# Antibody swaps against a BON domain protein

The target is a BON domain-containing protein from Gammaproteobacteria, possibly one domain of a longer chain.

Target sequence: MMVGGAAAGGYQLGKDERSASQVTRDGATTASIKSRLIADKLVSAFNVNVDTYENRVTLRGTVGSYAARARAAAIANEVDAVVAVDNQLKVVNSR

Starting antibody Fv: VH: EVQLVESGAEVKKPGSSVKVSCKASGGIFSFYLISWVRQAPGQGLEWMGRIGPLTGTARYAQKFQGRVTITADESTSTAYMELSSLRSEDTAVYYCARTDFNLPPAVFDYWGQGTTVTVSS VL: QSALTQPASVSGSLGQSVTISCTGTSSDVGRLESVSWYQQHPGKAPNLMIYDSNRASGVSNRFSGSKSGNTASLTISGLQAEDEADYYCSSFVNRKGTVFGGGTKLTVL

Computed backbone of the complex, before any changes:
Amino acid sequence: MMVGGAAAGGYQLGKDERSASQVTRDGATTASIKSRLIADKLVSAFNVNVDTYENRVTLRGTVGSYAARARAAAIANEVDAVVAVDNQLKVVNSR
Amino acid sequence: EVQLVESGAEVKKPGSSVKVSCKASGGIFSFYLISWVRQAPGQGLEWMGRIGPLTGTARYAQKFQGRVTITADESTSTAYMELSSLRSEDTAVYYCARTDFNLPPAVFDYWGQGTTVTVSS
Amino acid sequence: QSALTQPASVSGSLGQSVTISCTGTSSDVGRLESVSWYQQHPGKAPNLMIYDSNRASGVSNRFSGSKSGNTASLTISGLQAEDEADYYCSSFVNRKGTVFGGGTKLTVL
Repeated sequence: MMVGGAAAGGYQLGKDERSASQVTRDGATTASIKSRLIADKLVSAFNVNVDTYENRVTLRGTVGSYAARARAAAIANEVDAVVAVDNQLKVVNSR
Repeated sequence: EVQLVESGAEVKKPGSSVKVSCKASGGIFSFYLISWVRQAPGQGLEWMGRIGPLTGTARYAQKFQGRVTITADESTSTAYMELSSLRSEDTAVYYCARTDFNLPPAVFDYWGQGTTVTVSS
Repeated sequence: QSALTQPASVSGSLGQSVTISCTGTSSDVGRLESVSWYQQHPGKAPNLMIYDSNRASGVSNRFSGSKSGNTASLTISGLQAEDEADYYCSSFVNRKGTVFGGGTKLTVL
């Protein structure tokens, strides 16, 4: 049975109460989002960390513009299972 | 001021297809999700599917899989819904609705005025 | 038959408060993070009123949303004549995607 914390975002906080099937679905959602971000010409220039927990996506890292930040969230919103996107991307060196 | 303007009413025969357009103004069209929601006379709202114009990815409710096609044209900021093999029970008002990138995907913050499609022989 | 159940109708007098419920028929609805509420007047498109506990832009503070377990609620205080309308909840429902409740007709007496 696959039991993970707050998914692939580099840390675990508290208990993970997801079923095994939910953990698998969240992993697939993370993979789908990452694949789409890598394929995008603007966002692929940045290392965007993606975590999915109970169909809720968190985006972390830095990007170079507000357009890239918005675009990453729009890409995540297009994935079937996503019910919310918490966009924690920071904009640095924007000019 | 976001606006969604839909194409005009349609009268169709059973077995034919209808294509409804939804032109968006205001905001950045490629960052929206555009959903199609229908409402038969005296009935509730029924989600049909959506498209993300940025990647062109569409998703359909199971009930409509195989009969509905949703597309988007970024250059004209217009989404389209085509429903094929029409039946009398497809008579409804068809709405487009958007979700901005900063909202949860199932939240529709702006709606078109609705397109009446009547299917009769 | 929707995965989200609403009462068919509710009524209240001018100045009173009413609450419209939206209950999921599976445990997946009880983790709703994107429940939203729409008001629809006859012949008009729906308008977003509430998403989760947030009011949409321009919506009166007489409207509020809450959630407990697998039930979301829309509360309208200080009822006014223009509040008479149909109200729909919406949410993501596991395996079904986006789903609307069956709608509630609010009558202001």

The site runs along a helical face from Ala67 to Glu78, through the loop from Val79 to Val83, and on to Ala84. Arg36, Glu54, Asn55 and Arg56 also border it.

Antibody residues are marked HC (heavy chain) or LC (light chain), and unmarked residues are the target's. Numbering is sequential along each chain. Each design modifies the parent, the best design so far. All structures and binding outcomes are computed by a structure prediction model, not measured.

## 1. LC E33L/F92Y

LC Glu33 rests against Arg56, and LC Phe92 against Ala81 and Val83. What does LC E33L/F92Y do?

Prediction: The design ranks higher and becomes the parent. LC Leu33 meets Val83, LC Tyr92 keeps the ring's contacts, and HC Leu54 gains Ala74. Better nonpolar cover for Val83 may help, though the swaps are not separated.

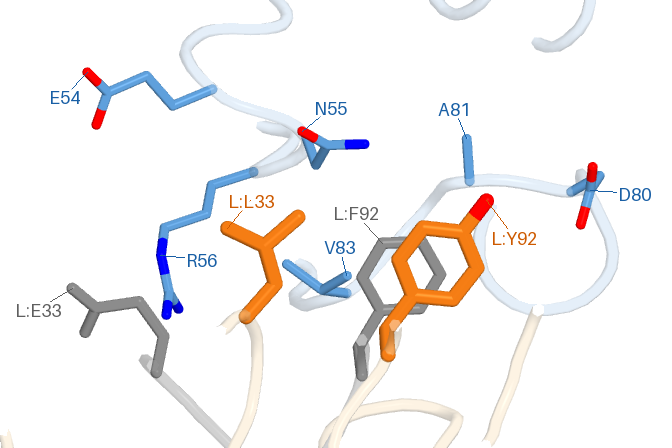
LC E33L/F92Y near Arg56, Ala81 and Val83, with old side chains gray, new ones orange and target residues blue. Throughout, dashed lines are the polar contacts of just the one model drawn; the text goes by what most predictions agree on, which may be fewer bonds.

## 2. LC R31T

LC Arg31 only grazes Glu54. How does LC R31T fare?

Prediction: The ranking is about level, and the parent stays. LC Thr31 has no lasting contact, suggesting that this peripheral charge pair contributes little.

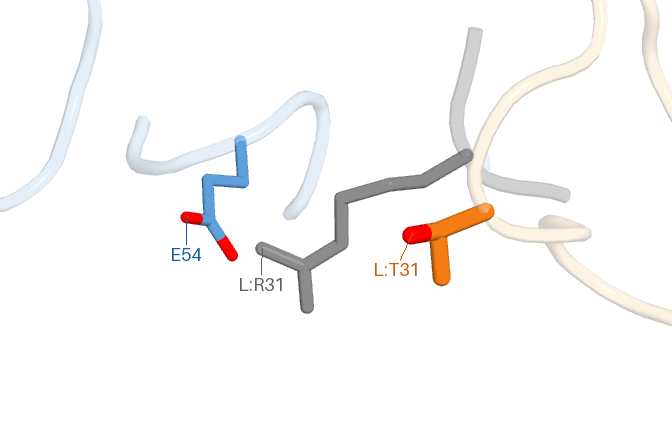
LC R31T beside Glu54.

## 3. LC T98W

LC Thr98 makes no regular target contact. What follows from LC T98W?

Prediction: The modelled interface deteriorates. LC Trp98 reaches Val83 and LC Asn94 reaches Arg25, but these gains do not explain the decline.

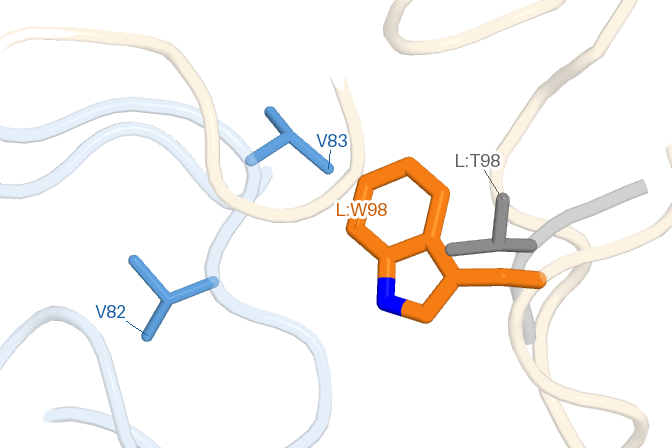
LC T98W near Val82 and Val83.

## 4. HC T55S/F108L, LC Y92F

HC Thr55 hydrogen-bonds to Arg36 and Glu78, HC Phe108 has no steady partner, and LC Tyr92 touches Ala81 and Val83. What do HC T55S/F108L and LC Y92F do together?

Prediction: The ranking hardly moves, so the parent remains. HC Ser55 holds Glu78 and LC Phe92 holds Val83. The lost contacts with Arg36 and Ala81 seem dispensable here.

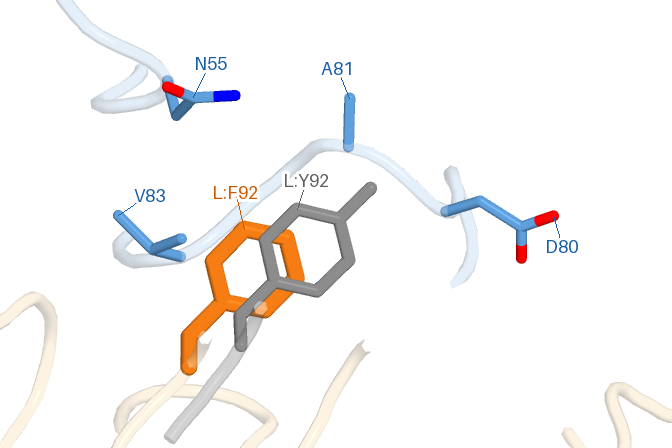
LC Y92F near Asp80, Ala81 and Val83.

## 5. HC G52S/P104F/P105I

HC Gly52 skims Glu78, HC Pro104 skims Val83 and Ala84, and HC Pro105 nestles against Asn77, Val82 and Val83. How does HC G52S/P104F/P105I compare?

Prediction: It ranks far lower. HC Phe104 and HC Ile105 reach Ala84, but the pose shifts and HC Phe31 loses Arg71 and Ala74. The prolines may shape CDR-H3, though HC Ser52 could also be responsible.

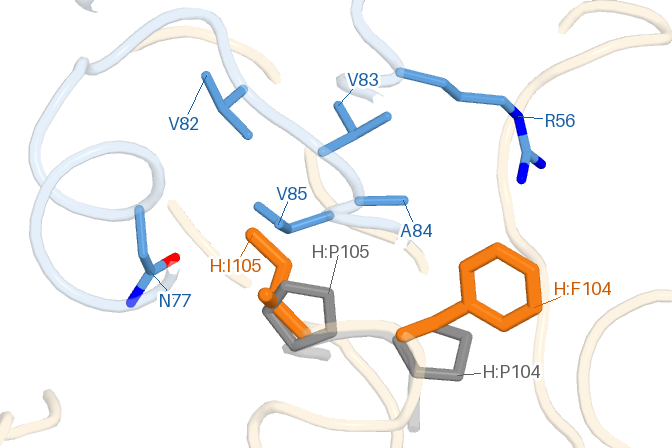
HC P104F/P105I near Asn77, Val83 and Ala84, with the old binder laid onto the new pose.

## 6. HC T55S

HC Thr55 bonds to Arg36 and Glu78 and also leans on the latter. What does HC T55S do alone?

Prediction: Modelled binding is essentially unchanged, and the parent stays. HC Ser55 keeps the Glu78 hydrogen bonds, while both it and HC Thr57 lose Arg36. A hydroxyl apparently suffices without threonine's methyl.

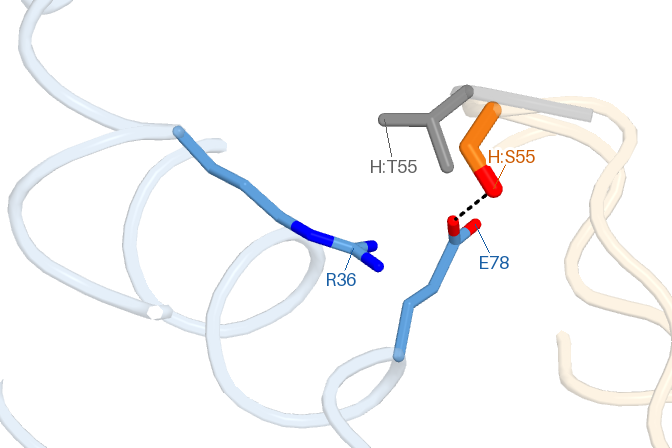
HC T55S with Arg36 and Glu78.

## 7. HC T57N/D100I

HC Thr57 hydrogen-bonds to Arg36, and HC Asp100 brushes Asn77. Where does HC T57N/D100I rank?

Prediction: Far lower. Both new residues touch only faintly, and HC Phe31 loses Arg71. Design 6 tolerates losing the Arg36 bonds, so disturbed loop structure is a likelier cause.

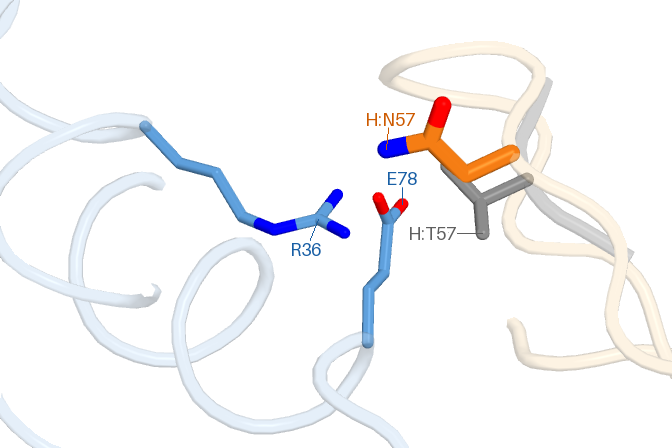
HC T57N near Arg36 and Glu78.

## 8. HC F31Y/L54K

HC Phe31 covers Ala70, Arg71 and Ala74. HC Leu54 lies against Arg71, Ala74 and Ile75, its backbone bonding to Glu78. What happens with HC F31Y/L54K?

Prediction: The design is predicted to bind more weakly. HC Tyr31 retains the ring's partners, but HC Lys54 keeps only Arg71. A positive charge probably suits this nonpolar patch beside an arginine poorly, although neither swap is isolated.

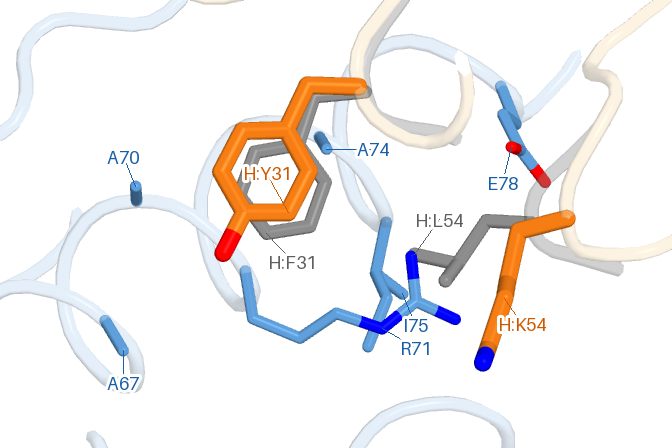
HC F31Y/L54K against Ala70, Arg71, Ala74 and Ile75.

## 9. HC S30M/L54V

HC Ser30 scarcely reaches Glu78, while HC Leu54 spans Arg71, Ala74 and Ile75. What does HC S30M/L54V do?

Prediction: The modelled interface deteriorates sharply. HC Val54 touches Ile75 and Glu78 but misses Arg71 and Ala74, and HC Met30 merely grazes Arg71. Valine may be too short, though methionine could share the blame.

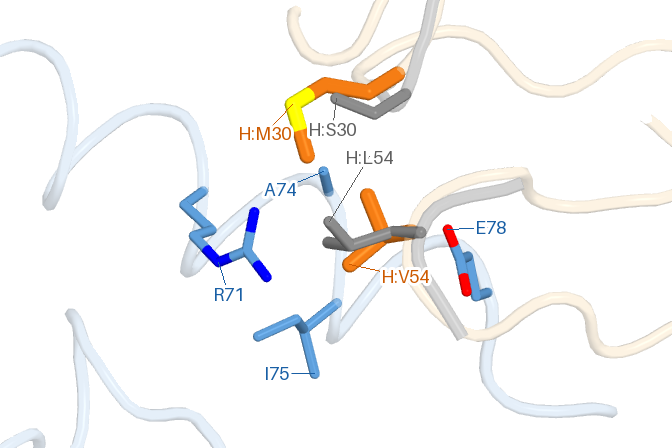
HC S30M/L54V near Arg71, Ala74, Ile75 and Glu78.

## 10. HC T55S, LC S34V/N94V

HC Thr55 bonds to Arg36 and Glu78, LC Ser34 contacts Val83, and LC Asn94 brushes Gln22, Arg25 and Asn55. How does HC T55S with LC S34V/N94V fare?

Prediction: It is predicted to bind more tightly, and all three swaps carry forward. LC Val94 takes over Ala81 from LC Tyr92, which now touches Asp80 and bonds to its backbone. HC Arg50 gains a salt bridge to Asp80, while LC Val34 makes little contact. Since HC T55S alone is neutral, the LC pair probably helps by improving the fit around this loop.

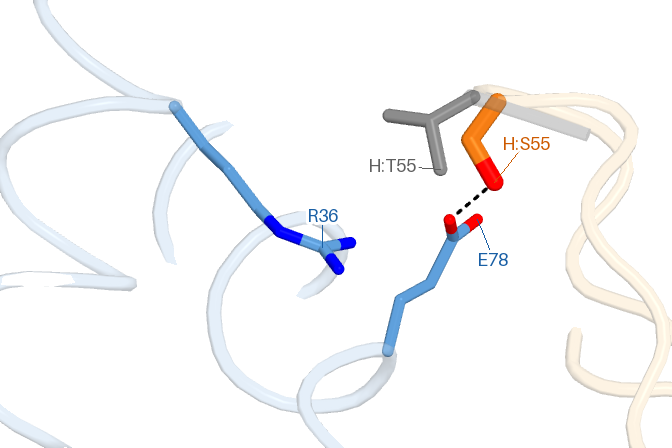
HC T55S beside Arg36 and Glu78.

## 11. HC R50A/P53L/R59H

HC Arg50 and HC Arg59 form salt bridges with Asp80, and HC Pro53 grazes Glu78. What follows from HC R50A/P53L/R59H?

Prediction: The design ranks far lower. The backbone of HC Leu53 bonds to Glu78 and HC His59 still touches Asp80, but both salt bridges vanish. Their loss likely outweighs the new bond.

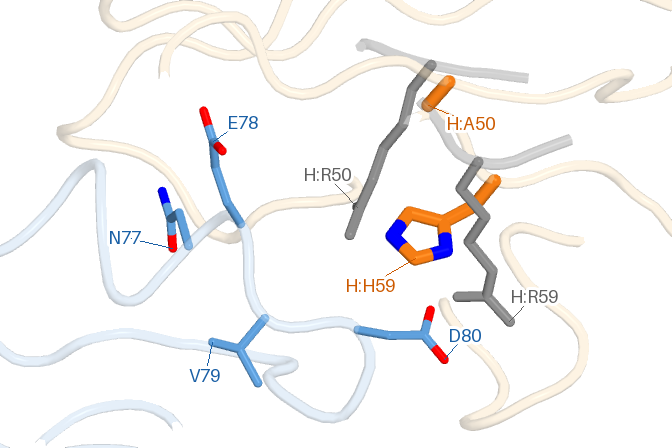
HC R50A/R59H near Glu78 and Asp80.

## 12. HC F101Y/L103A

HC Phe101 covers Ala70, Ala73 and Ala74, and both it and HC Leu103 bond to Asn77 through their backbones. How does HC F101Y/L103A compare?

Prediction: Weaker binding is expected. HC Tyr101 keeps the alanines but loses the Asn77 bond, which HC Ala103 retains. HC Leu33 and HC Pro105 also lose Asn77, suggesting a looser fit around it.

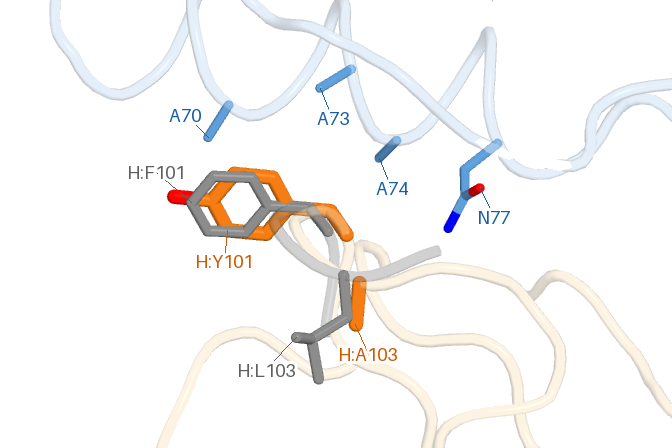
HC F101Y/L103A with Ala70, Ala73, Ala74 and Asn77.

## 13. HC P53V

HC Pro53 makes only glancing contact with Glu78. What does HC P53V do?

Prediction: The modelled interface improves, giving a new parent. The backbone of HC Val53 hydrogen-bonds to Glu78. The likely reason is that valine, like leucine in design 11, supplies the amide hydrogen that proline lacks.

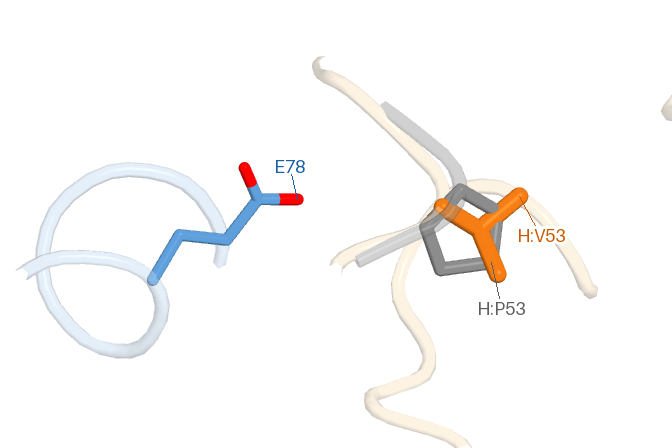
HC P53V beside Glu78.

## 14. HC A58T/F101Y/L103P

HC Ala58 has no regular contact. HC Phe101 covers Ala70 and Ala74 and, like HC Leu103, bonds to Asn77 through its backbone. Where does HC A58T/F101Y/L103P rank?

Prediction: Lower than the parent. Both Asn77 bonds disappear and LC Tyr92 leaves Asp80. These losses probably outweigh gains such as a salt bridge from LC Asp52 to Arg56.

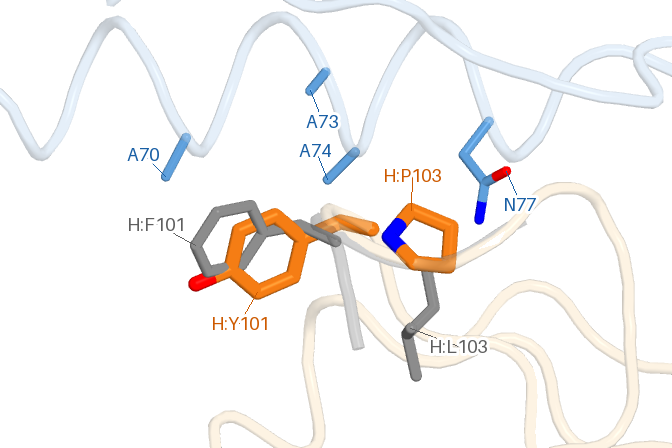
HC F101Y/L103P near Ala70, Ala74 and Asn77.

## 15. HC F101G

The ring of HC Phe101 lies over Ala70 and Ala74. What happens with HC F101G?

Prediction: The design is predicted to bind much more weakly. The backbone bond to Asn77 survives, but the alanine contacts go, as does the HC Arg59 salt bridge to Asp80. The small alanines probably leave a flat patch that a ring covers well.

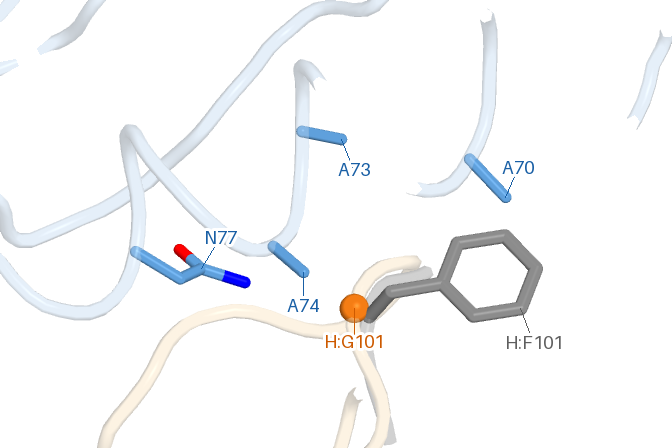
HC F101G facing Ala70, Ala74 and Asn77.

## 16. HC L54K/P105W

HC Leu54 sits on Arg71, Ala74 and Ile75, and HC Pro105 on Asn77, Val82 and Val83. How does HC L54K/P105W fare?

Prediction: It ranks far lower. The model cannot place the antibody reliably, so contacts offer no explanation. Added charge and bulk at closely fitted positions are plausible causes.

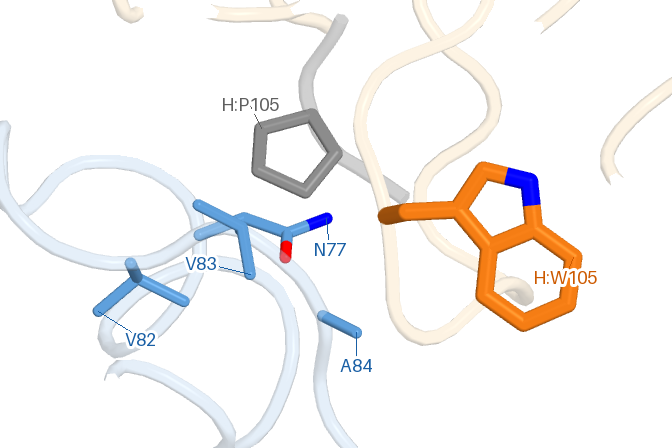
HC P105W near Asn77, Val82 and Val83, with the variant laid onto the parent's pose.

## 17. HC F31L/L33K/R59N

HC Phe31 covers Ala70, Arg71 and Ala74, HC Leu33 touches Asn77 and Glu78, and HC Arg59 pairs with Asp80. What does HC F31L/L33K/R59N do?

Prediction: The modelled interface deteriorates greatly. HC Lys33 hydrogen-bonds to Asn77, but HC Leu31 keeps only Ala74 and HC Asn59 hardly reaches Asp80. Reduced helix coverage and the missing salt bridge may both contribute.

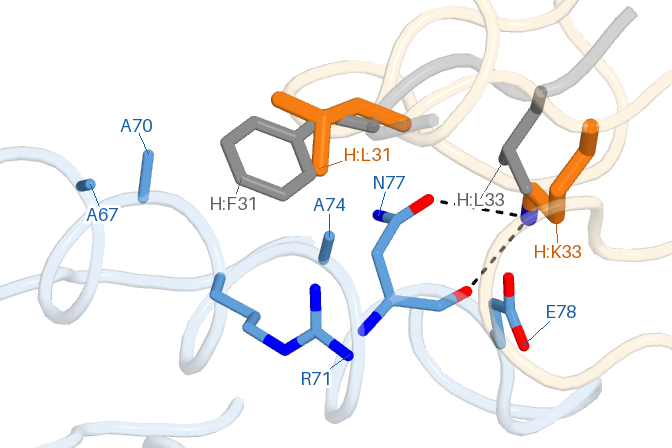
HC F31L/L33K near Ala70, Ala74, Asn77 and Glu78.

## What the predictions favor

Design 13 is the best overall, carrying HC P53V/T55S and LC E33L/S34V/F92Y/N94V. It ranks far higher than the start, and its interface is modelled with confidence.

Final sequence: VH: EVQLVESGAEVKKPGSSVKVSCKASGGIFSFYLISWVRQAPGQGLEWMGRIGVLSGTARYAQKFQGRVTITADESTSTAYMELSSLRSEDTAVYYCARTDFNLPPAVFDYWGQGTTVTVSS VL: QSALTQPASVSGSLGQSVTISCTGTSSDVGRLLVVSWYQQHPGKAPNLMIYDSNRASGVSNRFSGSKSGNTASLTISGLQAEDEADYYCSSYVVRKGTVFGGGTKLTVL

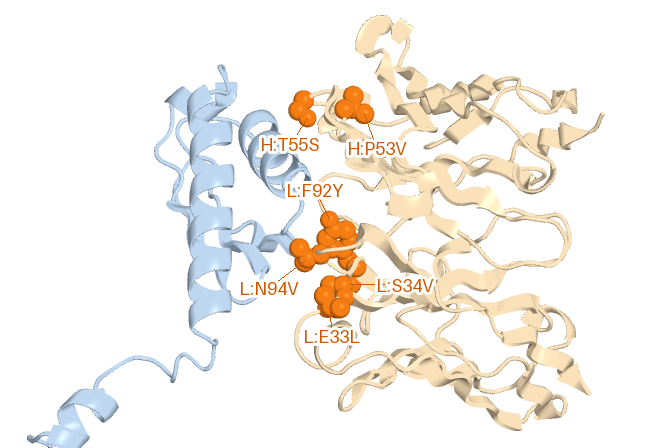
The final complex, with the target pale blue, the binder pale orange and side chains that differ from the start as orange spheres.

Along the helix, the predictions favor broad nonpolar side chains: phenylalanine at HC 101 and, judging from combined swaps, phenylalanine at HC 31 and leucine at HC 54. They favor backbone hydrogen bonds from HC 101 and HC 103 to Asn77, and from HC 53–55 to Glu78, with valine at HC 53 and a small hydroxyl side chain at HC 55.

On the target's loop, they favor arginines at HC 50 and HC 59 and tyrosine at LC 92 around Asp80, with HC Pro105, LC Leu33 and LC Val94 covering Ala81 to Val83.

They disfavor glycine at HC 101 and tryptophan at LC 98. Combined swaps also argue against charging or shortening HC 54, replacing the CDR-H3 prolines, changing HC Thr57 and HC Asp100 together, or giving up the Asp80 salt bridges.